# Minibinder mutations at the interface with a DUF1330 domain-containing protein

The target is a DUF1330 domain-containing protein from Alteromonadales.

Target sequence: MKCYVITNYSVDQNKLDEYLEYTKKATEITTKFGGRLLVASQENQVVEGHPENIIAVIEFDSKEQAQMWYTSEEYTAIKDLRTKVTIAGWLIFSDEFKL

Starting binder sequence: QQQQQQQQQEEEQLQARIRSIKKKIAAMKMEAAAAMRAQRRARTTRASRQELQQAEQEIRVLRFQLRLLIRALKRVKEELKREKRRRERQRRQQ

Predicted structure:
């Protein structure tokens, strides 16, 4: 059963360099753990509500794989690059809806 | 007087930021071009599915990063314009 890491956040524009470093390192680590980056955008059409401007969605083959990625030494070492520059946001795991 | 020096320093900082962002955009365009050439080679040499997915994911992230920098450049340029207009208005009020 696939698992989706869904995140919505905004970034302090004065700390863009740290965020760019994070995106490079995070992509390498995500790929090593079998994650597939389905969405990465700051140019989203808001139809309803007041989300933050950045959306990212990562697909993993299982929730266990997503948990291994998130708690890995590699990701833990760089997580602060994202959280230090984030003004507001959240990250969730959501399982594939399968009939 | 002190305010005038502070305003001049702020403009210089914005101009330096613009130069820095432009350098990063240029470097990232070169990285993206190299990544696209590597993807073409991987397709031609019948690389594995995993290698092709990795190459595509790298290109997608580079494009996202480039868009971030382009928007940041636009934002800093607009801020510089506003600072220059504020300084000009203050000079005319004397």
């Amino acid at each position: 059963m696939k698992c989706y890491v869904i995140t919505n956040y905004s970034v302090d524009q004065n700390k863009l360099d740290e965020y760019l470093e994070y995106t490079k390192k995070a992509t390498e680590i995500t790929t090593k753990f079998g994650g597939r980056l389905l969405v990465a955008s700051q140019e989203n059409q808001v139809v309803e509500g007041h989300p933050e401007n950045i959306i990212a969605v990562i697909e993993f083959d299982s929730k266990e794989q997503a948990q291994m990625w998130y708690t890995s030494e590699e990701y833990t070492a760089i997580k602060d690059l994202r959280t230090k520059v984030t003004i507001a946001g959240w990250l969730i795991f959501s399982d594939e809806f399968k009939l | 007087q002190q305010q005038q020096q502070q305003q001049q320093q702020e403009e210089e900082q914005l101009q330096a930021r613009i130069r820095s962002i432009k350098k990063k955009i240029a470097a990232m365009k070169m990285e993206a071009a190299a990544a696209m050439r590597a993807q073409r080679r991987a397709r031609t040499t019948r690389a594995s599915r995993q290698e092709l997915q990795q190459a595509e994911q790298e290109i997608r992230v580079l494009r996202f990063q480039l868009r971030l920098l382009i928007r940041a450049l636009k934002r800093v340029k607009e801020e510089l314009k506003r600072e220059k207009r504020r300084r000009e208005r203050q000079r005319r009020q004397q």

All structures and binding outcomes are computed predictions of the interface, not measurements.

## Contacts around target Tyr19, Thr23 and Gln42

In round 1, binding by the Glu31→Asp/Phe64→Leu variant is predicted to trail far behind that of the parent sequence, here the starting binder. On the binder's second helix, Phe64 lies against target Tyr19, Ala40 and Ser41. Leucine keeps the latter two and meets target Gln42, but loses Tyr19. On the first helix, the shorter Asp31 gives up the salt bridge to target Lys24. Either loss could contribute, and the parent is retained.

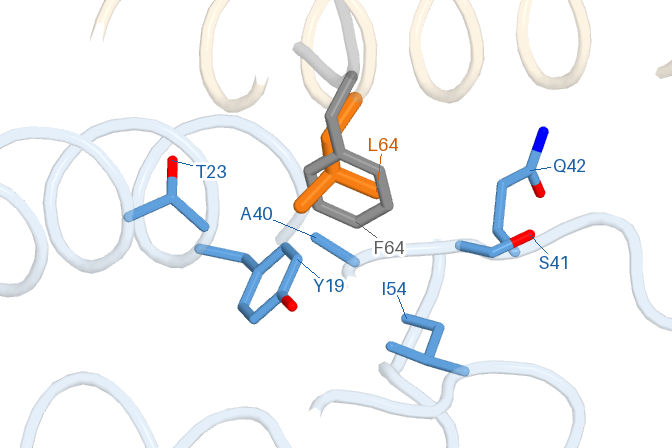
Binder Phe64→Leu near target Tyr19, Ala40, Ser41 and Gln42, with the old side chain gray, the new one orange and target residues blue. Dashes in these pictures mark polar contacts in a single prediction; some don't hold up in repeat predictions, and the text doesn't count them.

Round 2 tests Arg17→Gln/Arg71→Gln, and next to the parent sequence this variant is predicted to bind worse. Binder Gln71 stays against target Gln42 and adds a hydrogen bond to it, but the neutral amide cannot keep arginine's salt bridge to target Glu43. Binder residue 17 only grazes the target before and after. The mutations remove two positive charges near acidic target residues, which may matter. Neither is kept.

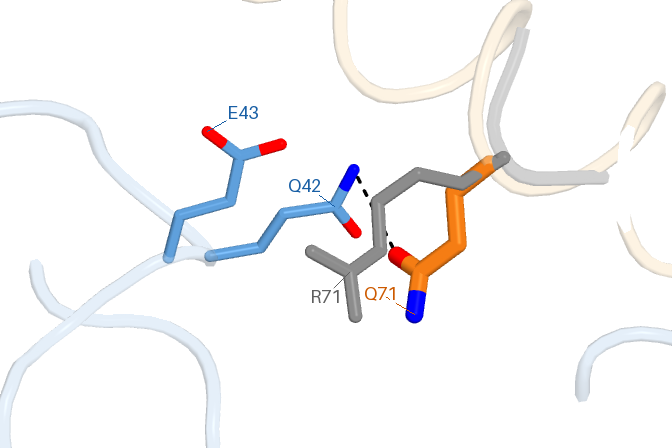
Binder Arg71→Gln beside target Gln42 and Glu43.

In round 3, the Arg17→Asn/Gln65→His variant seems, in the model, to bind less strongly than the parent sequence. Binder His65 preserves glutamine's contact with target Leu20 and hydrogen bond to Thr23, and its ring also rests against Thr23 and Lys24. Binder Asn17 loses only a faint contact with target Gln13. The contacts do not explain the decline, and the parent stays.

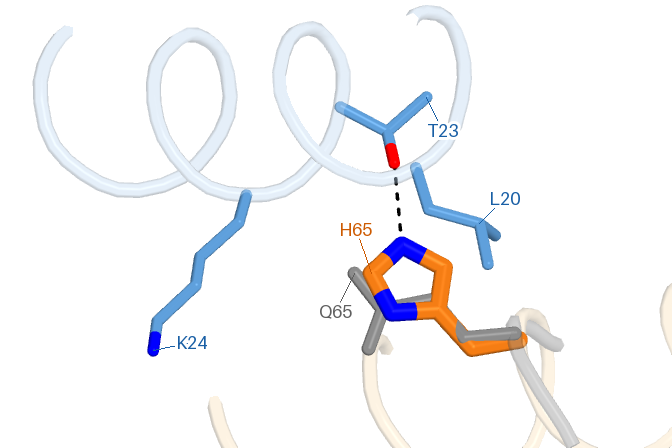
Binder Gln65→His with target Leu20, Thr23 and Lys24.

## The target's Leu37 backbone and Leu20 face

In round 4, predicted binding by the Gln57→Asn/Ala72→Gly variant far surpasses that of the parent sequence. Binder Asn57 keeps glutamine's hydrogen bonds to target Thr31 and the backbone of Gly35 and Leu37, while shedding contact with Arg36. Binder Gly72 lacks the methyl group that brushed target Gln13 and Leu16. Elsewhere, binder Arg60 settles against target Leu37, and binder Glu31 loses its salt bridge. A shorter amide and a missing methyl may let the helix sit more snugly, although their effects cannot be separated. Both mutations enter the parent sequence.

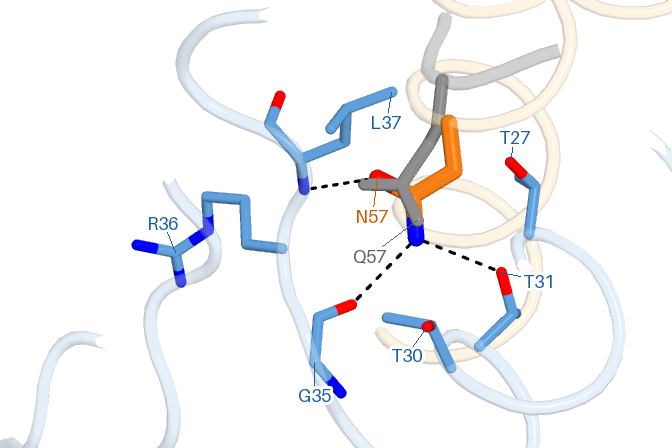
Binder Gln57→Asn among target Thr31, Gly35, Arg36 and Leu37.

Round 5 introduces Gln65→Asn/Arg71→Ser, which is predicted to bind about as well as the updated parent sequence. Binder Asn65 still touches target Leu20 and hydrogen-bonds to Thr23, but loses a bond to the Leu20 backbone. Binder Ser71 scarcely reaches target Gln42. Binder Glu31 regains its salt bridge, while binder Arg17 loses one it makes to target Asp17 in this parent. Shorter polar residues appear tolerable at both sites, but the parent is unchanged.

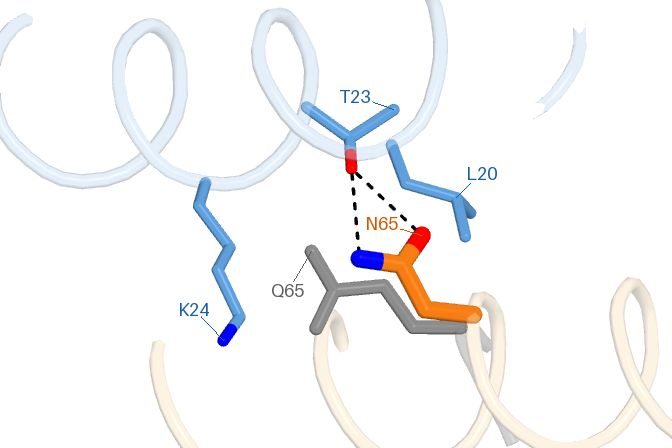
Binder Gln65→Asn facing target Leu20 and Thr23.

In round 6, the Gln53→Ser/Leu68→Met variant appears in the prediction to bind about as strongly as the parent sequence. Binder Ser53 gives up glutamine's hydrogen bond and close contact with target Arg36. Binder Met68, flexible and nonpolar, covers target Tyr19, Leu20 and Gln42 as leucine does, and extends to Leu16. The effects may offset each other or both be small. Neither mutation is carried forward.

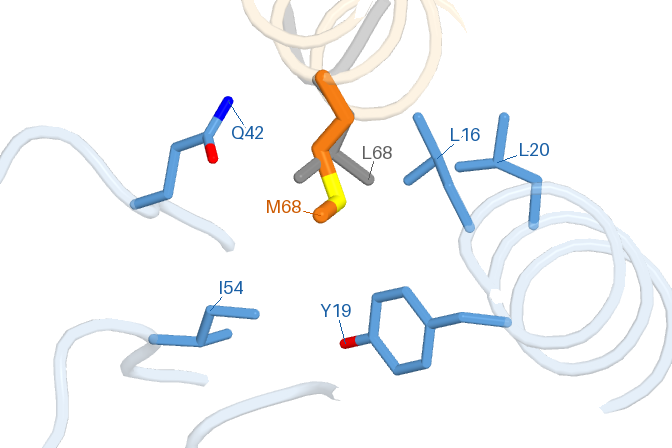
Binder Leu68→Met against target Leu16, Tyr19, Leu20 and Gln42.

## Where the target's helix meets its strands

In round 7, binding by the Phe64→Met/Arg75→Trp variant is predicted to fall far short of that of the parent sequence. Binder Phe64 now spans target Tyr19 and Thr23 on the helix and Ala40, Ser41 and Ile54 on the strands. Methionine retains only Thr23 and Ala40. Binder Trp75 touches target Gln13, as arginine does. Binder Asn57 and Arg60 gain strand contacts, while Arg71 leaves target Gln42. Loss of the broad phenyl ring is the likelier cause, and the variant is dropped.

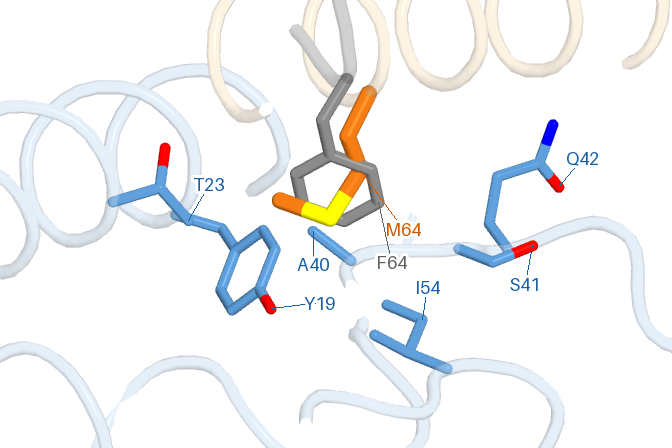
Binder Phe64→Met amid target Tyr19, Thr23, Ala40, Ser41 and Ile54.

Round 8 tests Arg60→Asn/Arg71→His, and next to the parent sequence the variant is expected to bind equally well. Binder Asn60 preserves the hydrogen bond to the target Leu37 backbone without arginine's packing against that residue. Binder His71 takes over the contact with target Gln42. Arginine therefore seems dispensable at both positions when these contacts persist. The parent is retained.

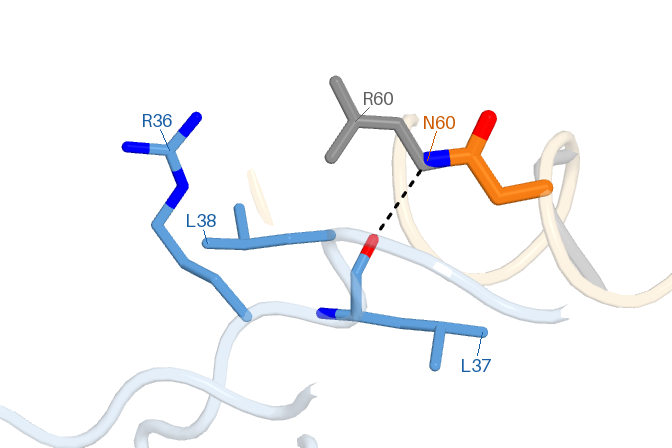
Binder Arg60→Asn alongside target Arg36, Leu37 and Leu38.

In round 9, the Arg60→Lys/Phe64→Val variant seems, as modelled, to bind far less strongly than the parent sequence. Binder Lys60 reproduces arginine's contacts with target Leu37. The small, branched Val64 reaches only target Ala40 and Gln42, leaving Tyr19, Thr23, Ser41 and Ile54. Other contacts shift too, with binder Leu68 moving from target Leu20 to Leu16. As with leucine and methionine, an underfilled site at position 64 is the probable explanation. The mutations are discarded.

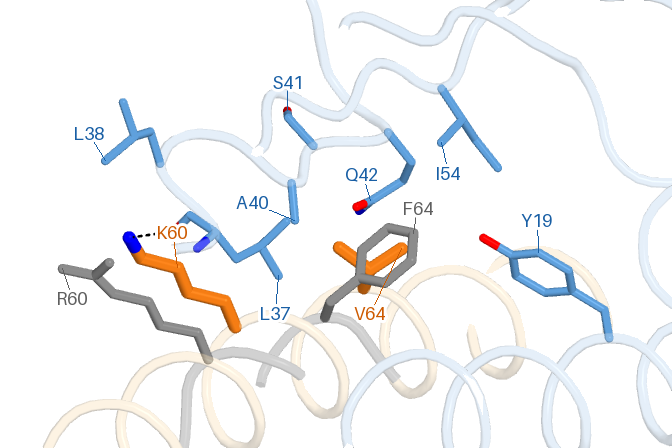
Binder Arg60→Lys/Phe64→Val with target Tyr19, Leu37, Ala40, Gln42 and Ile54.

In round 10, computed binding by the Arg17→Ala/Leu69→Tyr variant trails that of the parent sequence. Binder Ala17 cannot form the salt bridge to target Asp17. Binder Tyr69 keeps leucine's contact with target Leu20, adds Leu16, and hydrogen-bonds to Asp17 and the backbone of Leu16 and Asp17. However, binder Leu68 loses target Leu20, and binder Gln65 loses its bond to that residue's backbone. The bulky ring may displace its neighbors, or the lost charge may be responsible. The parent stays.

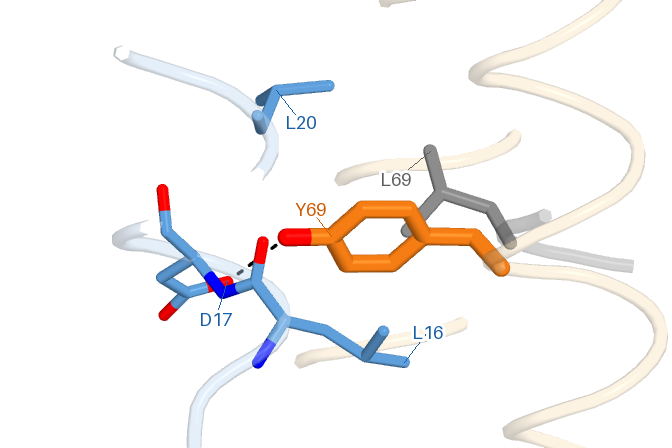
Binder Leu69→Tyr near target Leu16, Asp17 and Leu20.

Round 11 introduces Arg60→Tyr/Leu68→Phe, which is predicted to bind worse than the parent sequence. Binder Tyr60 lies along target Leu37 through Ala40, trading the backbone hydrogen bond at Leu37 for bonds at Leu38 and Ala40. Binder Phe68 keeps target Tyr19 and Gln42 and gains Val11 and Leu16, but leaves Leu20. Binder Arg17 also loses its salt bridge. The rings touch more of the target yet may fit it less well, and neither is adopted.

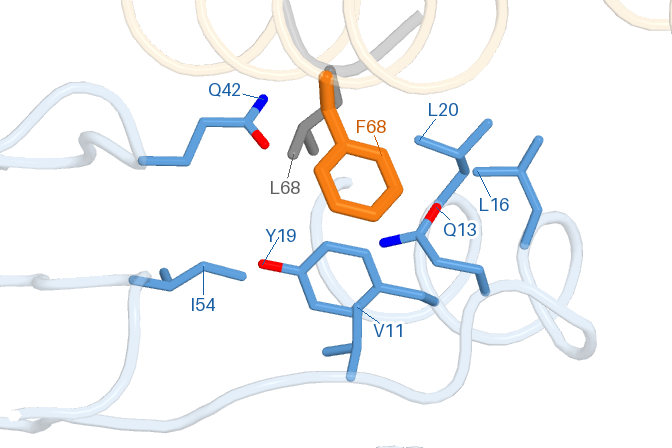
Binder Leu68→Phe among target Val11, Leu16, Tyr19, Leu20 and Gln42.

## The surface around target Thr27, Thr31 and Arg36

In round 12, the Lys24→Arg/Asn57→Ser variant appears in the model to bind far less strongly than the parent sequence. Binder Arg24 maintains lysine's salt bridge to target Asp17, although binder Arg17 loses its own. Binder Ser57 still hydrogen-bonds to target Thr31 but no longer to the Gly35 and Leu37 backbone, and packing by binder Gln53 and Arg60 recedes. A short hydroxyl probably cannot replace an amide that both donates and accepts bonds across this gap. The parent is retained.

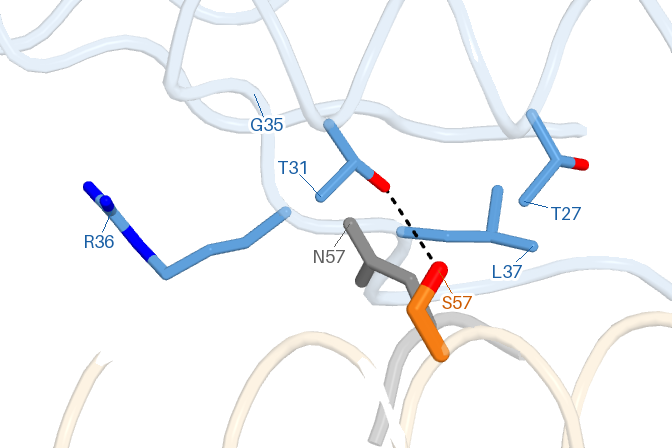
Binder Asn57→Ser facing target Thr31, Gly35 and Leu37.

In round 13, predicted binding by the Gln53→Leu/Arg75→Tyr variant surpasses that of the parent sequence. Binder Leu53 exchanges a hydrogen bond to target Arg36 for broader contact across Thr31, Gly34, Gly35 and Arg36, where the glycines leave room for a nonpolar side chain. Binder Glu56 gains a salt bridge to target Arg36, and binder Gln50 bonds to the target Thr31 backbone. Binder Tyr75 preserves the contact with target Gln13. The changes center on position 53, but its contribution is not isolated. Both mutations join the parent sequence.

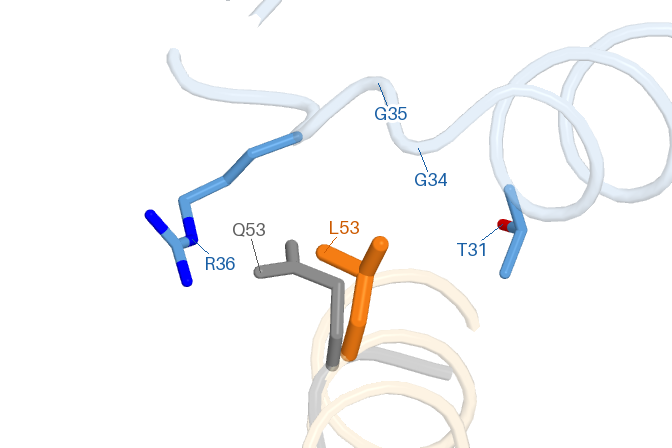
Binder Gln53→Leu over target Thr31, Gly34, Gly35 and Arg36.

Round 14 tests Asn57→Leu/Arg71→Leu, and next to the new parent sequence this variant is predicted to bind far worse. Binder Leu57 touches target Thr27, but its nonpolar side chain forms none of asparagine's hydrogen bonds. Binder Gln50 and Leu53 also lose target Thr31, and binder Leu71 leaves target Gln42. Because serine and histidine are tolerated at position 71, the loss at 57 is the more plausible cause. Neither mutation is kept.

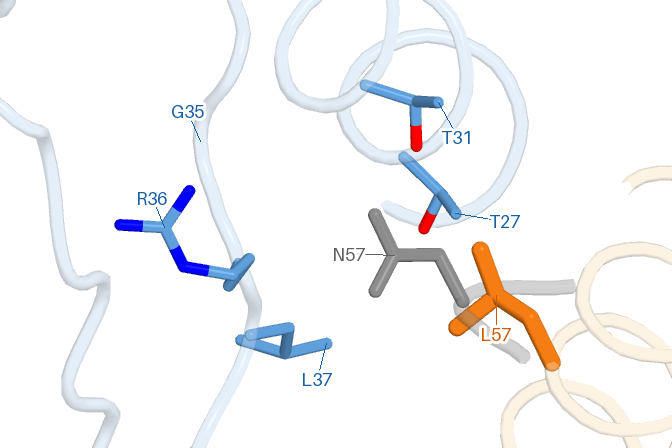
Binder Asn57→Leu with target Thr27, Thr31, Gly35 and Leu37.

In round 15, the Gln50→Arg/Val76→Phe variant seems, by prediction, to bind about as strongly as the parent sequence. Binder Arg50 rests against target Thr31 and moves the backbone hydrogen bond from Thr31 to Lys32. Binder Phe76 reaches target Gln13, whereas valine has no stable contact. These peripheral contacts apparently add little, and the parent stands.

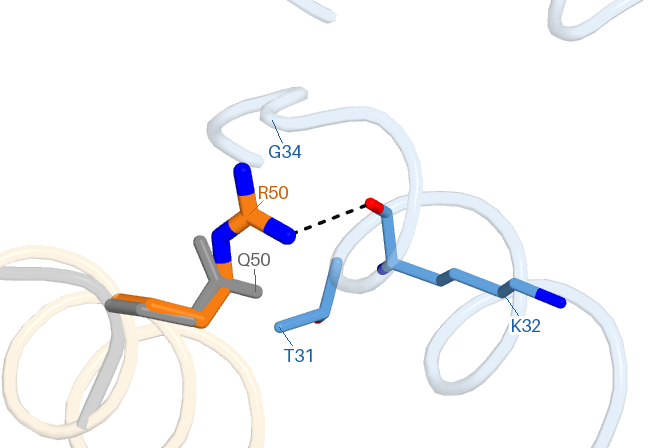
Binder Gln50→Arg beside target Thr31 and Lys32.

In round 16, computed binding by the Ala42→Leu/Gln50→Arg variant resembles that of the parent sequence. Binder residue 42, on the first helix, makes no lasting target contact as alanine or leucine. Binder Arg50 again bonds to the backbone of target Lys32 instead of Thr31, this time lying against Lys32. One backbone partner seems to serve as well as the other. The parent is unchanged.

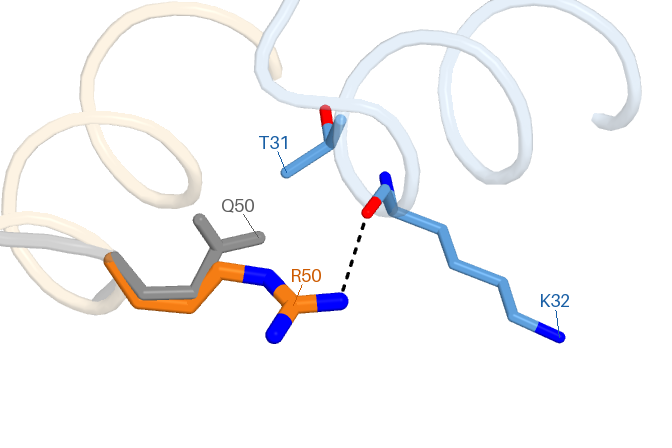
Binder Gln50→Arg next to target Thr31 and Lys32.

Round 17 introduces Gln13→Asp/Val61→Leu, which is expected to bind as well as the parent sequence. Binder residue 13 has no stable target contact in either form. Binder Leu61 keeps valine's contacts with target Thr23 and Thr27 and extends to Lys24. The site appears to accept either aliphatic side chain, and the parent is retained.

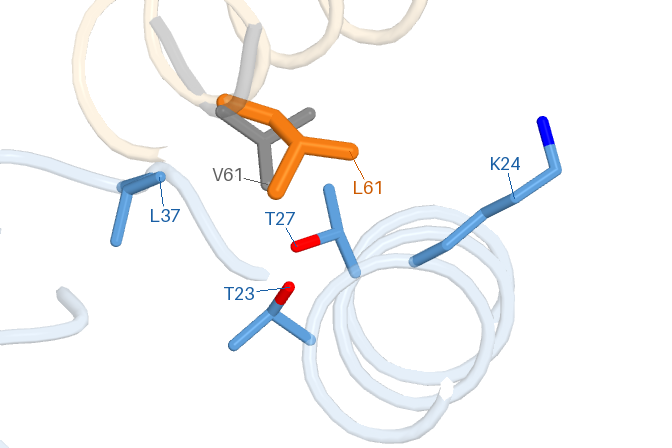
Binder Val61→Leu against target Thr23, Lys24 and Thr27.

## What the predictions favor at this interface

The best design is the round 13 variant, carrying Gln53→Leu/Gln57→Asn/Ala72→Gly/Arg75→Tyr. It has a confidently modelled interface and is predicted to bind far better than the starting binder.

Final binder sequence: QQQQQQQQQEEEQLQARIRSIKKKIAAMKMEAAAAMRAQRRARTTRASRQELLQAENEIRVLRFQLRLLIRGLKYVKEELKREKRRRERQRRQQ

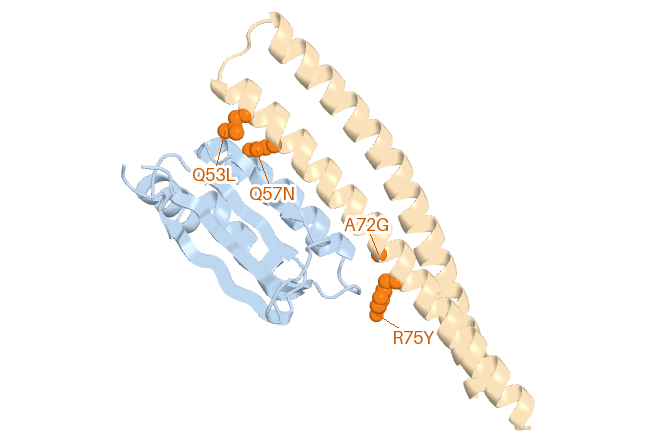
The final complex, with the target pale blue, the binder pale orange and side chains that differ from the start as orange spheres.

Every mutation is tested in a pair, so single-position preferences are inferences. The predictions most clearly favor two anchors on the binder's second helix. Position 64 suits phenylalanine, whose ring spans target Tyr19, Thr23, Ala40, Ser41 and Ile54. Position 57 suits an amide, preferably asparagine, that hydrogen-bonds to target Thr31 and the Gly35 and Leu37 backbone.

Around these anchors, the predictions favor leucine at binder position 53, with Glu56 pairing with target Arg36, and a hydrogen-bond donor at 60 for the target Leu37 backbone. Medium nonpolar residues suit 61, 68 and 69, and an amide at 65 serves target Thr23. Gly72 and Tyr75 accompany the predicted gains without a clear role, while 50 and 71 tolerate several polar residues. Binder Arg17 and Lys24 complement target Asp17. Every variant lacking Arg17 is predicted to bind worse, although its salt bridge can lapse without penalty.

The predictions argue against leucine, methionine or valine at binder position 64, against serine or leucine at 57, and against larger rings at 60, 68 or 69 that gain new contacts at the expense of those with target Leu20 and the Leu37 backbone.